# Questions on a Minibinder for a DUF402 Protein

The target is a DUF402 domain-containing protein from Pseudogracilibacillus auburnensis.

Target sequence: MKNNTNVLVYKYNGKLHYQWEASIIEYTENYIVVYGTPERKLIHHTKGKIFDCNTYSIEYYPLRKWFTVNIDIDEDGNHEYYCNICIPPKIIKGNICFTDLDIDVIRNKKGFWTIVDEDEFEENSIKMCYPTYIIENSKRSLNDLLFKIKEERYPFNGFFEKYINELGKGGIN

Starting binder, the first working design: GLNLTEEEMYELAKMIFPDLSDAEIQEIINELNPEELFEQGLSYLDQFDDDDDEAGLDEEDEEIKEKLKEKLKEIKAKNQ

Here is the predicted structure of the unmutated complex.
Amino acid sequence: MKNNTNVLVYKYNGKLHYQWEASIIEYTENYIVVYGTPERKLIHHTKGKIFDCNTYSIEYYPLRKWFTVNIDIDEDGNHEYYCNICIPPKIIKGNICFTDLDIDVIRNKKGFWTIVDEDEFEENSIKMCYPTYIIENSKRSLNDLLFKIKEERYPFNGFFEKYINELGKGGIN
Amino acid sequence: GLNLTEEEMYELAKMIFPDLSDAEIQEIINELNPEELFEQGLSYLDQFDDDDDEAGLDEEDEEIKEKLKEKLKEIKAKNQ
Repeated sequence: MKNNTNVLVYKYNGKLHYQWEASIIEYTENYIVVYGTPERKLIHHTKGKIFDCNTYSIEYYPLRKWFTVNIDIDEDGNHEYYCNICIPPKIIKGNICFTDLDIDVIRNKKGFWTIVDEDEFEENSIKMCYPTYIIENSKRSLNDLLFKIKEERYPFNGFFEKYINELGKGGIN
Repeated sequence: GLNLTEEEMYELAKMIFPDLSDAEIQEIINELNPEELFEQGLSYLDQFDDDDDEAGLDEEDEEIKEKLKEKLKEIKAKNQ
């Protein structure tokens, strides 16, 4: 596979927090979509540990938006969503890089959405001295993301189905 | 690079962050150079372009989008 890349997730203070391998499916002017295999490892740099993922993933990295969308697909076909509020992802030396801004929006296997770590965002905004534009973009992105989820607007309007379907075909390879 | 006066930076920042106070807008223009602020404008416009549905387009949002779009075009043309 020649489309291999890494996803590198940083905290605002510049420390590398997470890393995992992925394969680029689509690269456009506005976003990148990748997939992850069940064999991929999550390198948790903060803990100094490596975790087995054991899921397929479809991962969406918009280049001008302040969130990401990860869909984990387990062996039973159940979907979980993990959306990070972040500084817009960038490609740096062939890697997908983004700075996590603490807040996550998660859809569990039963289909319920929750907001996680708003208290961590408030704490880190003080500890790491988030600039005003970071704070405002984070809040706006969270509201936009929640609206898109609730109203089933792009990319929650069926956009991911084609990639999930192609993953099923590619899973035979 | 982009060249914007302090007044132009302030005007653009107000368009991108219309609910912020004058003091907060001043903080933003101190935090960002003109190219970074321009990218903030592009990012904000991108949010409006995601609407696939015809549904109840907010009249205020449409006005904000068109004014910002026009302003960014002006800035780009001025700096060619």

Every structure and every binding effect discussed here comes from computation; none has been measured.

## 1. Proline in place of Asp53

Asp53 sits in the binder's fourth helix and has no steady contact with the target. Would one anticipate the mutant with proline in place of Asp53 to bind the target less well than the working design?

Prediction: No, comparable binding is anticipated, and the working design stays as it is.

Pro53 touches nothing on the target either. Nearby, the binder's Asp51 loses its salt bridge with the target's Arg153. Since the predicted binding hardly moves, that bridge probably contributes little.

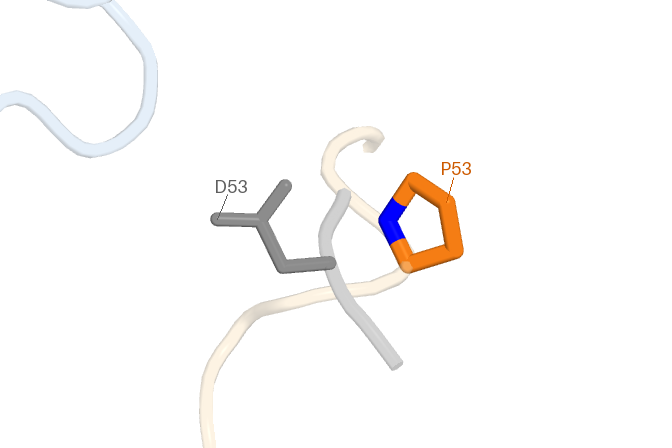
Proline in place of Asp53, with the old side chain gray, the new one orange and the old binder laid onto the new pose; target residues are blue in these close-ups, but none is near enough to be drawn here. Only one of the repeated predictions is pictured each time, with dashes for its possible hydrogen bonds; the description keeps to bonds found in a majority of the models.

## 2. Phenylalanine in place of Leu20, glutamine in place of Glu27 and of Glu31

Leu20, in a loop of the binder, rests against the target's Glu136. On the second helix, Glu27 hydrogen-bonds to the target's Thr132. Glu31 lies against Pro131, Thr132 and Tyr133, with hydrogen bonds to Thr132 and to the backbone of both Thr132 and Tyr133. Does changing all three improve binding to the target?

Prediction: No, it makes binding far worse, so the working design is kept.

Gln31 keeps only its contact with Pro131, and Gln27 scarcely reaches Thr132. Phe20 touches Thr132 as well as Glu136, and the binder's Phe17 gains Tyr133, but Ile28, Asp50 and Asp51 each lose a contact. Glutamine lacks glutamate's negative charge, which may weaken the hydrogen bonding here. With three mutations together, the blame cannot be divided.

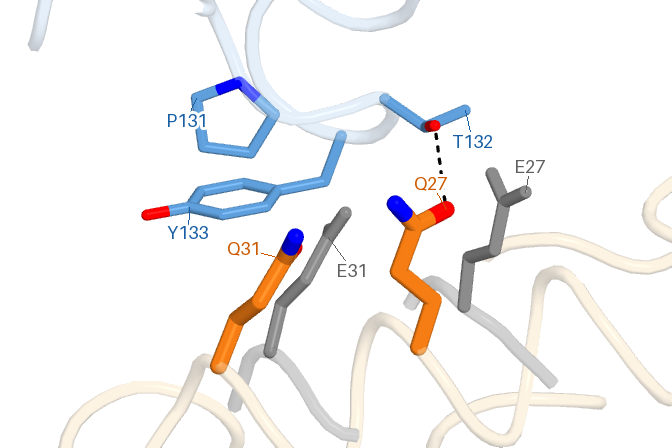
Glutamine in place of Glu31 and of Glu27, with the target's Pro131, Thr132 and Tyr133.

## 3. Asparagine in place of Phe17

Phe17 sits in the loop after the binder's first helix, its ring against the target's Glu136. Would you be so kind as to tell me whether the mutant with asparagine in place of Phe17 binds more tightly or more loosely than the working design?

Prediction: Far more loosely, unfortunately. Phe17 stays.

Asn17 makes a hydrogen bond to the target's Arg140 but no longer rests against Glu136. Asparagine is smaller and more polar, so the likely loss is the broad nonpolar surface of the ring, which one hydrogen bond does not seem to repay.

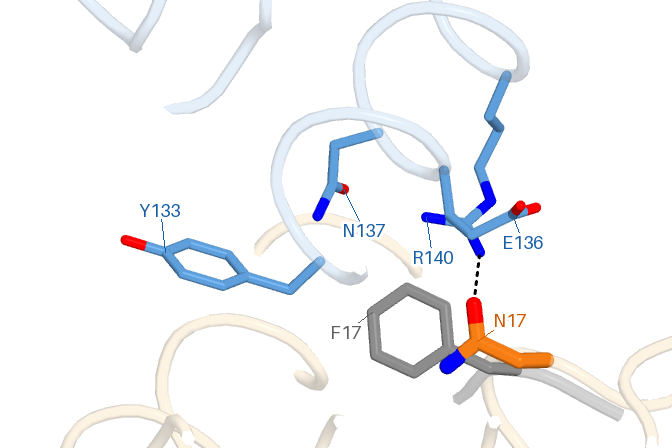
Asparagine in place of Phe17, with the target's Tyr133, Glu136, Asn137 and Arg140.

## 4. Lysine in place of Ile16

Ile16 ends the binder's first helix, and its backbone, not its side chain, hydrogen-bonds to the target's Arg140. Will lysine in place of Ile16 let the binder engage the target more strongly?

Prediction: No, far less strongly. The working design is unchanged.

The model finds no dependable placement for this mutant, so its contacts cannot be read. One plausible reason is charge: lysine brings a positive side chain close to the positive Arg140.

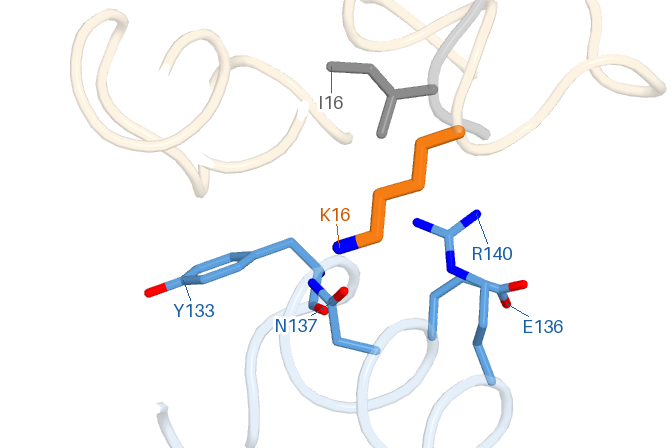
Lysine in place of Ile16, the mutant laid onto the working design's pose, with the target's Tyr133, Glu136, Asn137 and Arg140.

## 5. Phenylalanine in place of Leu20, valine in place of Ile28, asparagine in place of Gln40

Leu20 rests against the target's Glu136, Ile28 on the second helix lies against Thr132 and Tyr133, and Gln40 on the third helix hydrogen-bonds to Asn137. Rate this triple mutation as positive, negative or null for affinity.

Prediction: Negative, most likely. It is not carried forward.

Asn40 keeps the hydrogen bond to Asn137. Phe20 spreads over Thr132, Tyr133 and Glu136, while Val28 only grazes Tyr133. Meanwhile the binder's Glu31 loses its backbone hydrogen bonds to Thr132 and Tyr133. The larger ring at position 20 may disturb its neighbours, though this mutant alone cannot show which mutation matters.

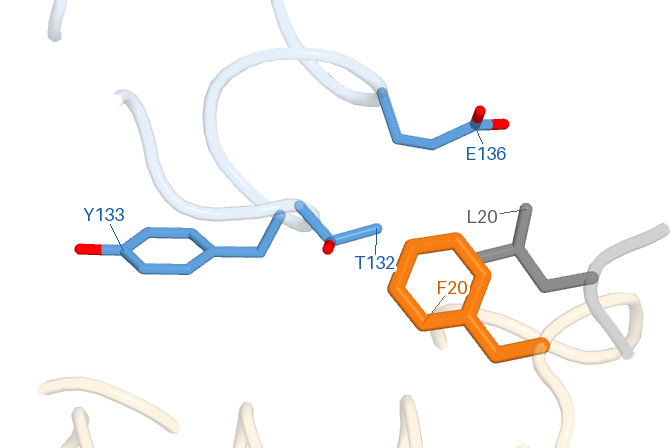
Phenylalanine in place of Leu20, with the target's Thr132, Tyr133 and Glu136.

## 6. Arginine in place of Leu20, serine in place of Asp52, threonine in place of Asp53

Leu20 still rests against the target's Glu136; Asp52 and Asp53, on the fourth helix, have no steady contact with the target. Would one anticipate this mutant to bind the target less well than the working design?

Prediction: Yes, weaker binding is anticipated, and the working design stands.

Arg20 keeps the contact with Glu136 and adds a salt bridge to it, while Ser52 and Thr53 touch nothing. On contacts alone this looks like a gain, so they do not explain the result. Arginine, like phenylalanine, is larger than leucine, and the spot may have little room to spare.

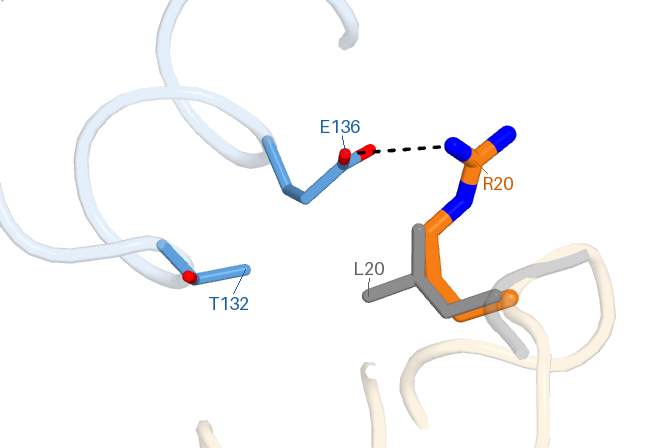
Arginine in place of Leu20, with the target's Thr132 and Glu136.

## 7. Tyrosine in place of Glu24, valine in place of Glu31, aspartate in place of Leu42

Glu24, on the second helix, comes only marginally near the target's Thr132. Glu31 holds Pro131, Thr132 and Tyr133 through contact and hydrogen bonds. Leu42, on the third helix, lies against Arg64. Does this triple mutation improve binding to the target?

Prediction: No, it makes binding far worse. The working design remains.

No reliable arrangement emerges from the model, so there are no new contacts to interpret. Valine cannot form the side-chain hydrogen bonds that Glu31 makes, which is a likely part of the loss, but the three mutations are not separated.

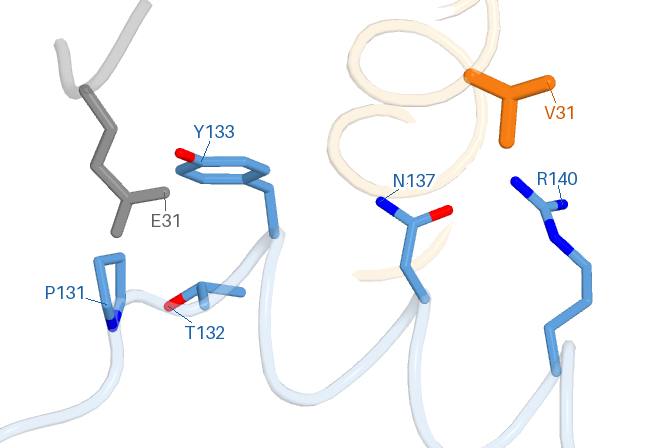
Valine in place of Glu31, the mutant laid onto the working design's pose, with the target's Pro131, Thr132, Tyr133, Asn137 and Arg140.

## 8. Tyrosine in place of Phe17, glutamate in place of Leu42, tyrosine in place of Gln47

Phe17 rests against the target's Glu136, Leu42 against Arg64, and Gln47, further along the third helix, against Asp144. Would you be so kind as to say whether this mutant binds more tightly or more loosely than the working design?

Prediction: Much more loosely. Nothing is carried forward.

Again the modelled placement is too uncertain to read contacts from. Two nonpolar side chains become more polar here, which may hurt, but the result belongs to the trio.

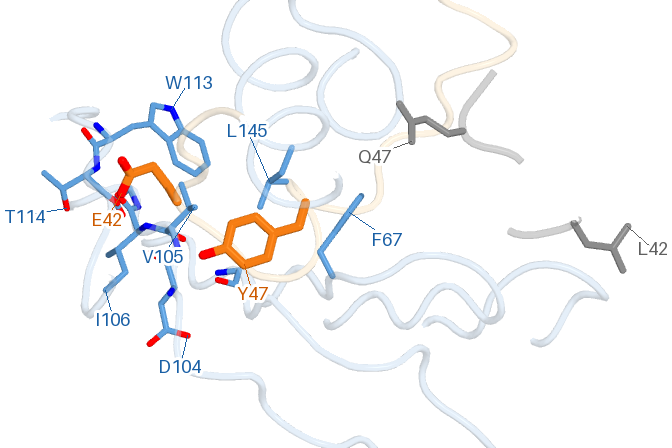
Tyrosine in place of Gln47 and glutamate in place of Leu42, the mutant laid onto the working design's pose, with the target's Phe67, Cys83, Asp104, Val105, Ile106, Arg107, Trp113, Thr114 and Leu145.

## 9. Glutamine in place of Met9

Met9 lies on the binder's first helix, with no steady contact with the target. Will glutamine in place of Met9 let the binder engage the target more strongly?

Prediction: No, about as strongly. The working design is retained.

Gln9 makes no steady contact either. A mutation away from the interface would be expected to change little, provided the binder's fold tolerates it.

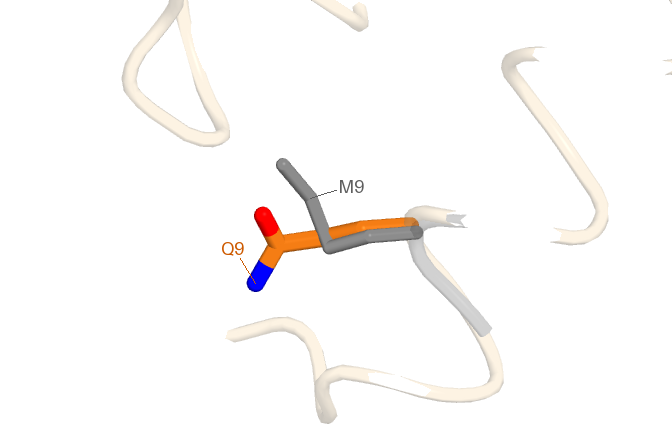
Glutamine in place of Met9, with no target residue near enough to be drawn.

## 10. Lysine in place of Leu42

Leu42 lies against the target's Arg64. Rate lysine in place of Leu42, on its own, as positive, negative or null for affinity.

Prediction: Negative, most likely. Leu42 stays.

Lys42 has no steady contact with the target. The binder's Asp46 gains a salt bridge with Arg64, while Asp51 loses its bridge with Arg153. Lysine shares Arg64's positive charge, a plausible reason for it to keep away.

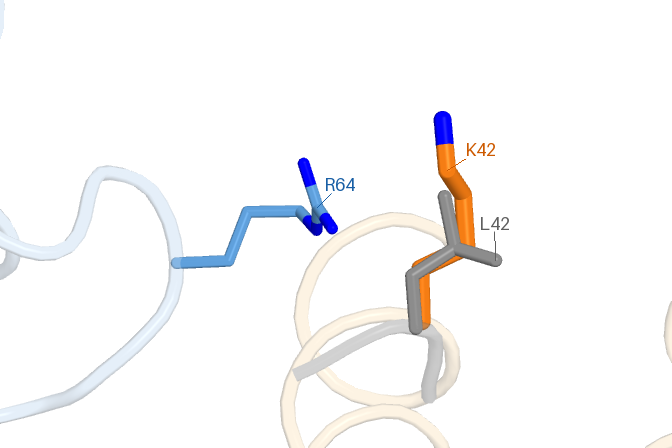
Lysine in place of Leu42, with the target's Arg64.

## 11. Aspartate in place of Ser43

Ser43, on the third helix, hydrogen-bonds through its side chain to the backbone of the target's Arg64. Would one anticipate the mutant with aspartate in place of Ser43 to bind the target less well than the working design?

Prediction: No; one would anticipate better binding. This mutant becomes the working design.

Asp43 lies against Arg64, forms a salt bridge with it, and hydrogen-bonds to the target's Trp66. Asp51 loses its bridge with Arg153. The likely benefit is opposite charge: a negative side chain now meets the positive Arg64.

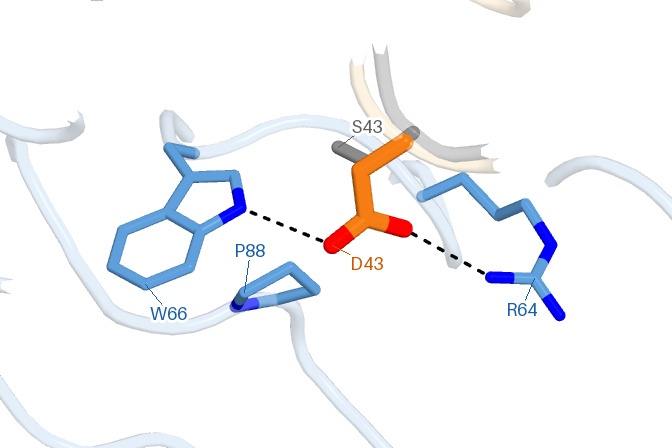
Aspartate in place of Ser43, with the target's Arg64, Trp66 and Pro88.

## 12. Aspartate in place of Glu27, glutamine in place of Leu42, lysine in place of Glu54

In the working design, which now carries Asp43, Glu27 hydrogen-bonds to the target's Thr132, Leu42 lies against Arg64, and Glu54, on the fourth helix, forms a salt bridge with Arg153. Does this triple mutation improve binding to the target?

Prediction: No, it makes binding far worse. The working design keeps all three residues.

Asp27 hardly meets Thr132, perhaps because its side chain is shorter. Gln42 still touches Arg64 and hydrogen-bonds to it, but Lys54 loses Arg153, whose positive charge it shares. The binder's Glu39 also loses a salt bridge with Arg64, while Gln47 gains contact with Arg140. No single mutation can be held responsible.

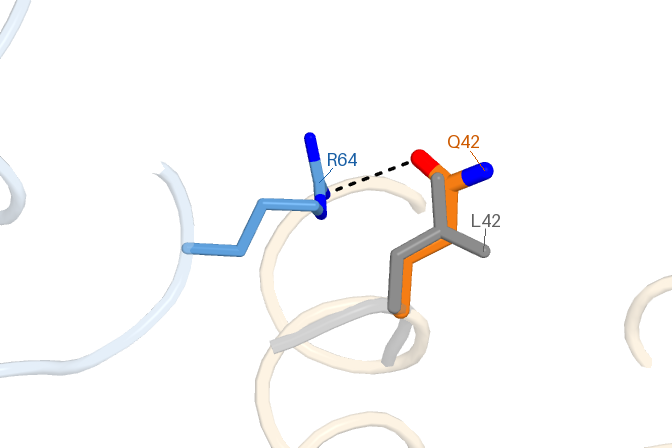
Glutamine in place of Leu42, with the target's Arg64.

## 13. Glutamate in place of Asp43, leucine in place of Gln47, glutamate in place of Asp50

Asp43 bridges to the target's Arg64 and hydrogen-bonds to Trp66, Gln47 rests against Asp144, and Asp50, in a loop, forms salt bridges with Lys65 and Lys148. Would you be so kind as to tell me whether this mutant binds more tightly or more loosely than the working design?

Prediction: More loosely, unfortunately. The working design stays.

Glu43 keeps Trp66 and touches Arg64, but without the salt bridge. Glu50 loses both lysines, and Leu47 reaches Arg140 as well as Asp144. Elsewhere, Asp46 exchanges Lys65 for Arg64, and Glu39 and Leu42 lose Arg64. Glutamate has aspartate's charge but a longer side chain, so length may matter at positions 43 and 50; the combination leaves this unproven.

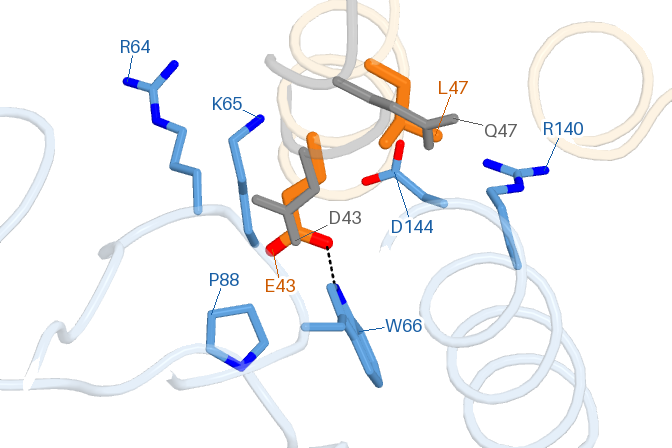
Glutamate in place of Asp43 and leucine in place of Gln47, with the target's Arg64, Lys65, Trp66, Pro88, Arg140 and Asp144.

## 14. Phenylalanine in place of Leu20

Leu20 rests against the target's Glu136, and this time its mutation stands alone. Will phenylalanine in place of Leu20 let the binder engage the target more strongly?

Prediction: No, far less strongly. Leu20 stays.

Phe20 touches both Thr132 and Glu136, so it gains a contact and still loses predicted affinity. The contacts do not explain this; the ring's extra bulk is a reasonable suspect.

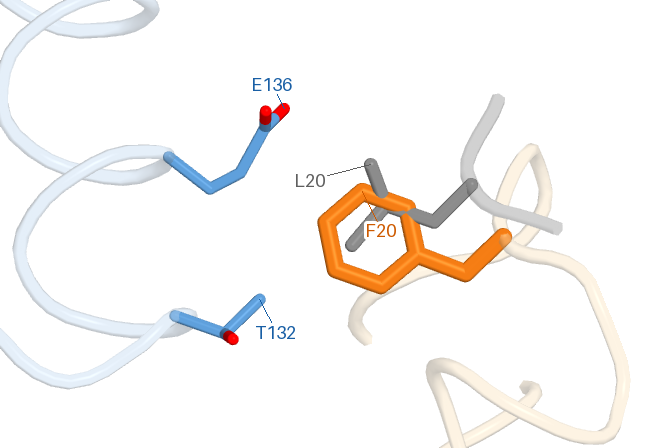
Phenylalanine in place of Leu20, with the target's Thr132 and Glu136.

## 15. Histidine in place of Phe17

In the working design, Phe17 rests against the target's Glu136 and Arg140. Rate histidine in place of Phe17 as positive, negative or null for affinity.

Prediction: Strongly negative, most likely. Phe17 is kept.

His17 makes only faint contact with Glu136, Asn137 and Arg140. Histidine is also aromatic, but it is more polar, which suggests that a ring alone is not enough and that its nonpolar character counts.

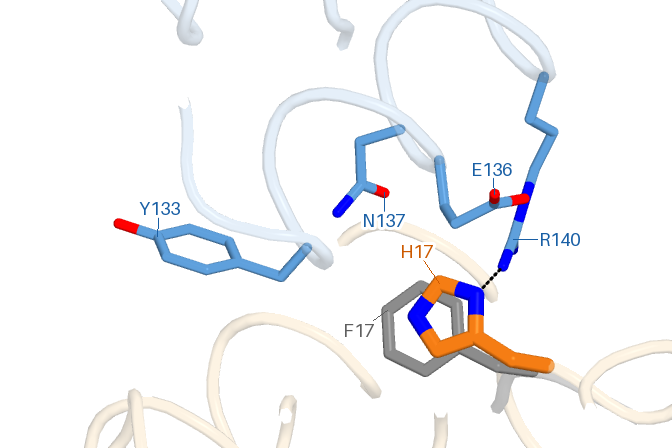
Histidine in place of Phe17, with the target's Tyr133, Glu136, Asn137 and Arg140.

## 16. Valine in place of Ile28, serine in place of Asp46, leucine in place of Gln47

Ile28 lies against the target's Thr132 and Tyr133. Asp46 touches Arg64 and forms a salt bridge with Lys65, and Gln47 rests against Asp144. Would one anticipate this mutant to bind the target less well than the working design?

Prediction: No; one would anticipate better binding. The mutant becomes the working design.

Val28 keeps Thr132 and Tyr133. Ser46 gives up the salt bridge, but its side chain hydrogen-bonds to the backbone of Arg64 and its own backbone to Lys65. Leu47 rests against Arg140 as well as Asp144, and Phe17 gains Tyr133. One blemish is the binder's Asp19, now close to the like-charged Glu136. Leucine's added nonpolar contact may help, but the gain belongs to the three together.

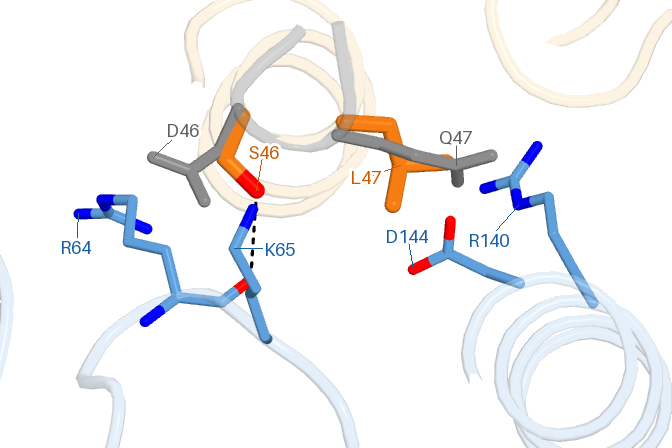
Leucine in place of Gln47 and serine in place of Asp46, with the target's Arg64, Lys65, Arg140 and Asp144.

## The best design

The best design overall is this last mutant, carrying Val28, Asp43, Ser46 and Leu47. Its predicted binding is far stronger than that of the starting binder.

Final binder: GLNLTEEEMYELAKMIFPDLSDAEIQEVINELNPEELFEQGLDYLSLFDDDDDEAGLDEEDEEIKEKLKEKLKEIKAKNQ

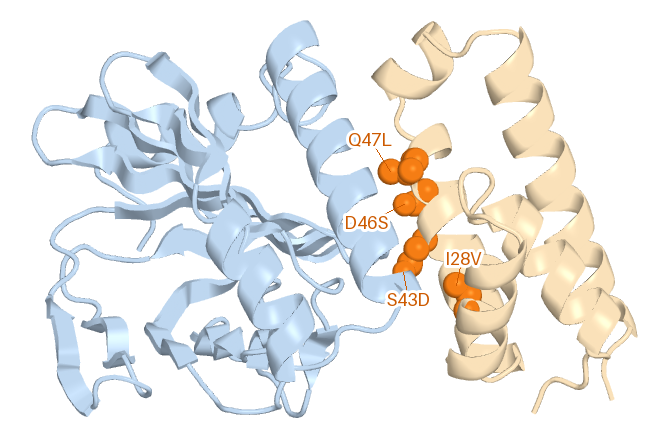
The whole final complex, with the target pale blue, the binder pale orange, and the side chains that differ from the start shown as orange spheres.

## What this target wants from a binder

The predictions favor a nonpolar aromatic ring at position 17, against the target's Tyr133, Glu136 and Arg140. Asparagine and histidine each fail there alone, and tyrosine sits in a failing trio. Position 20 favors leucine: phenylalanine alone is much worse despite touching more, and arginine does poorly in company. Extra contact is therefore no guarantee of predicted affinity. At position 16, lysine is best avoided.

On the second helix, glutamate at 27 and 31 suits Thr132 and its neighbours. Every replacement tried there loses contacts or a clear placement, though always alongside other mutations. Valine at 28 is acceptable in the best design.

Around the target's Arg64, the predictions favor aspartate at 43, the clearest single gain, and leucine at 42, where lysine alone is worse and other polar replacements appear only in losing combinations. Serine at 46 and leucine at 47 work within the best design. Leucine at 47 also appears in a weaker mutant, so its own share is unsettled. Aspartate at 50 faces Lys65 and Lys148 and seems worth keeping, with glutamate there tested only in company. The bridge from Asp51 to Arg153 looks expendable, since it disappears in one mutant that holds level and in another that improves.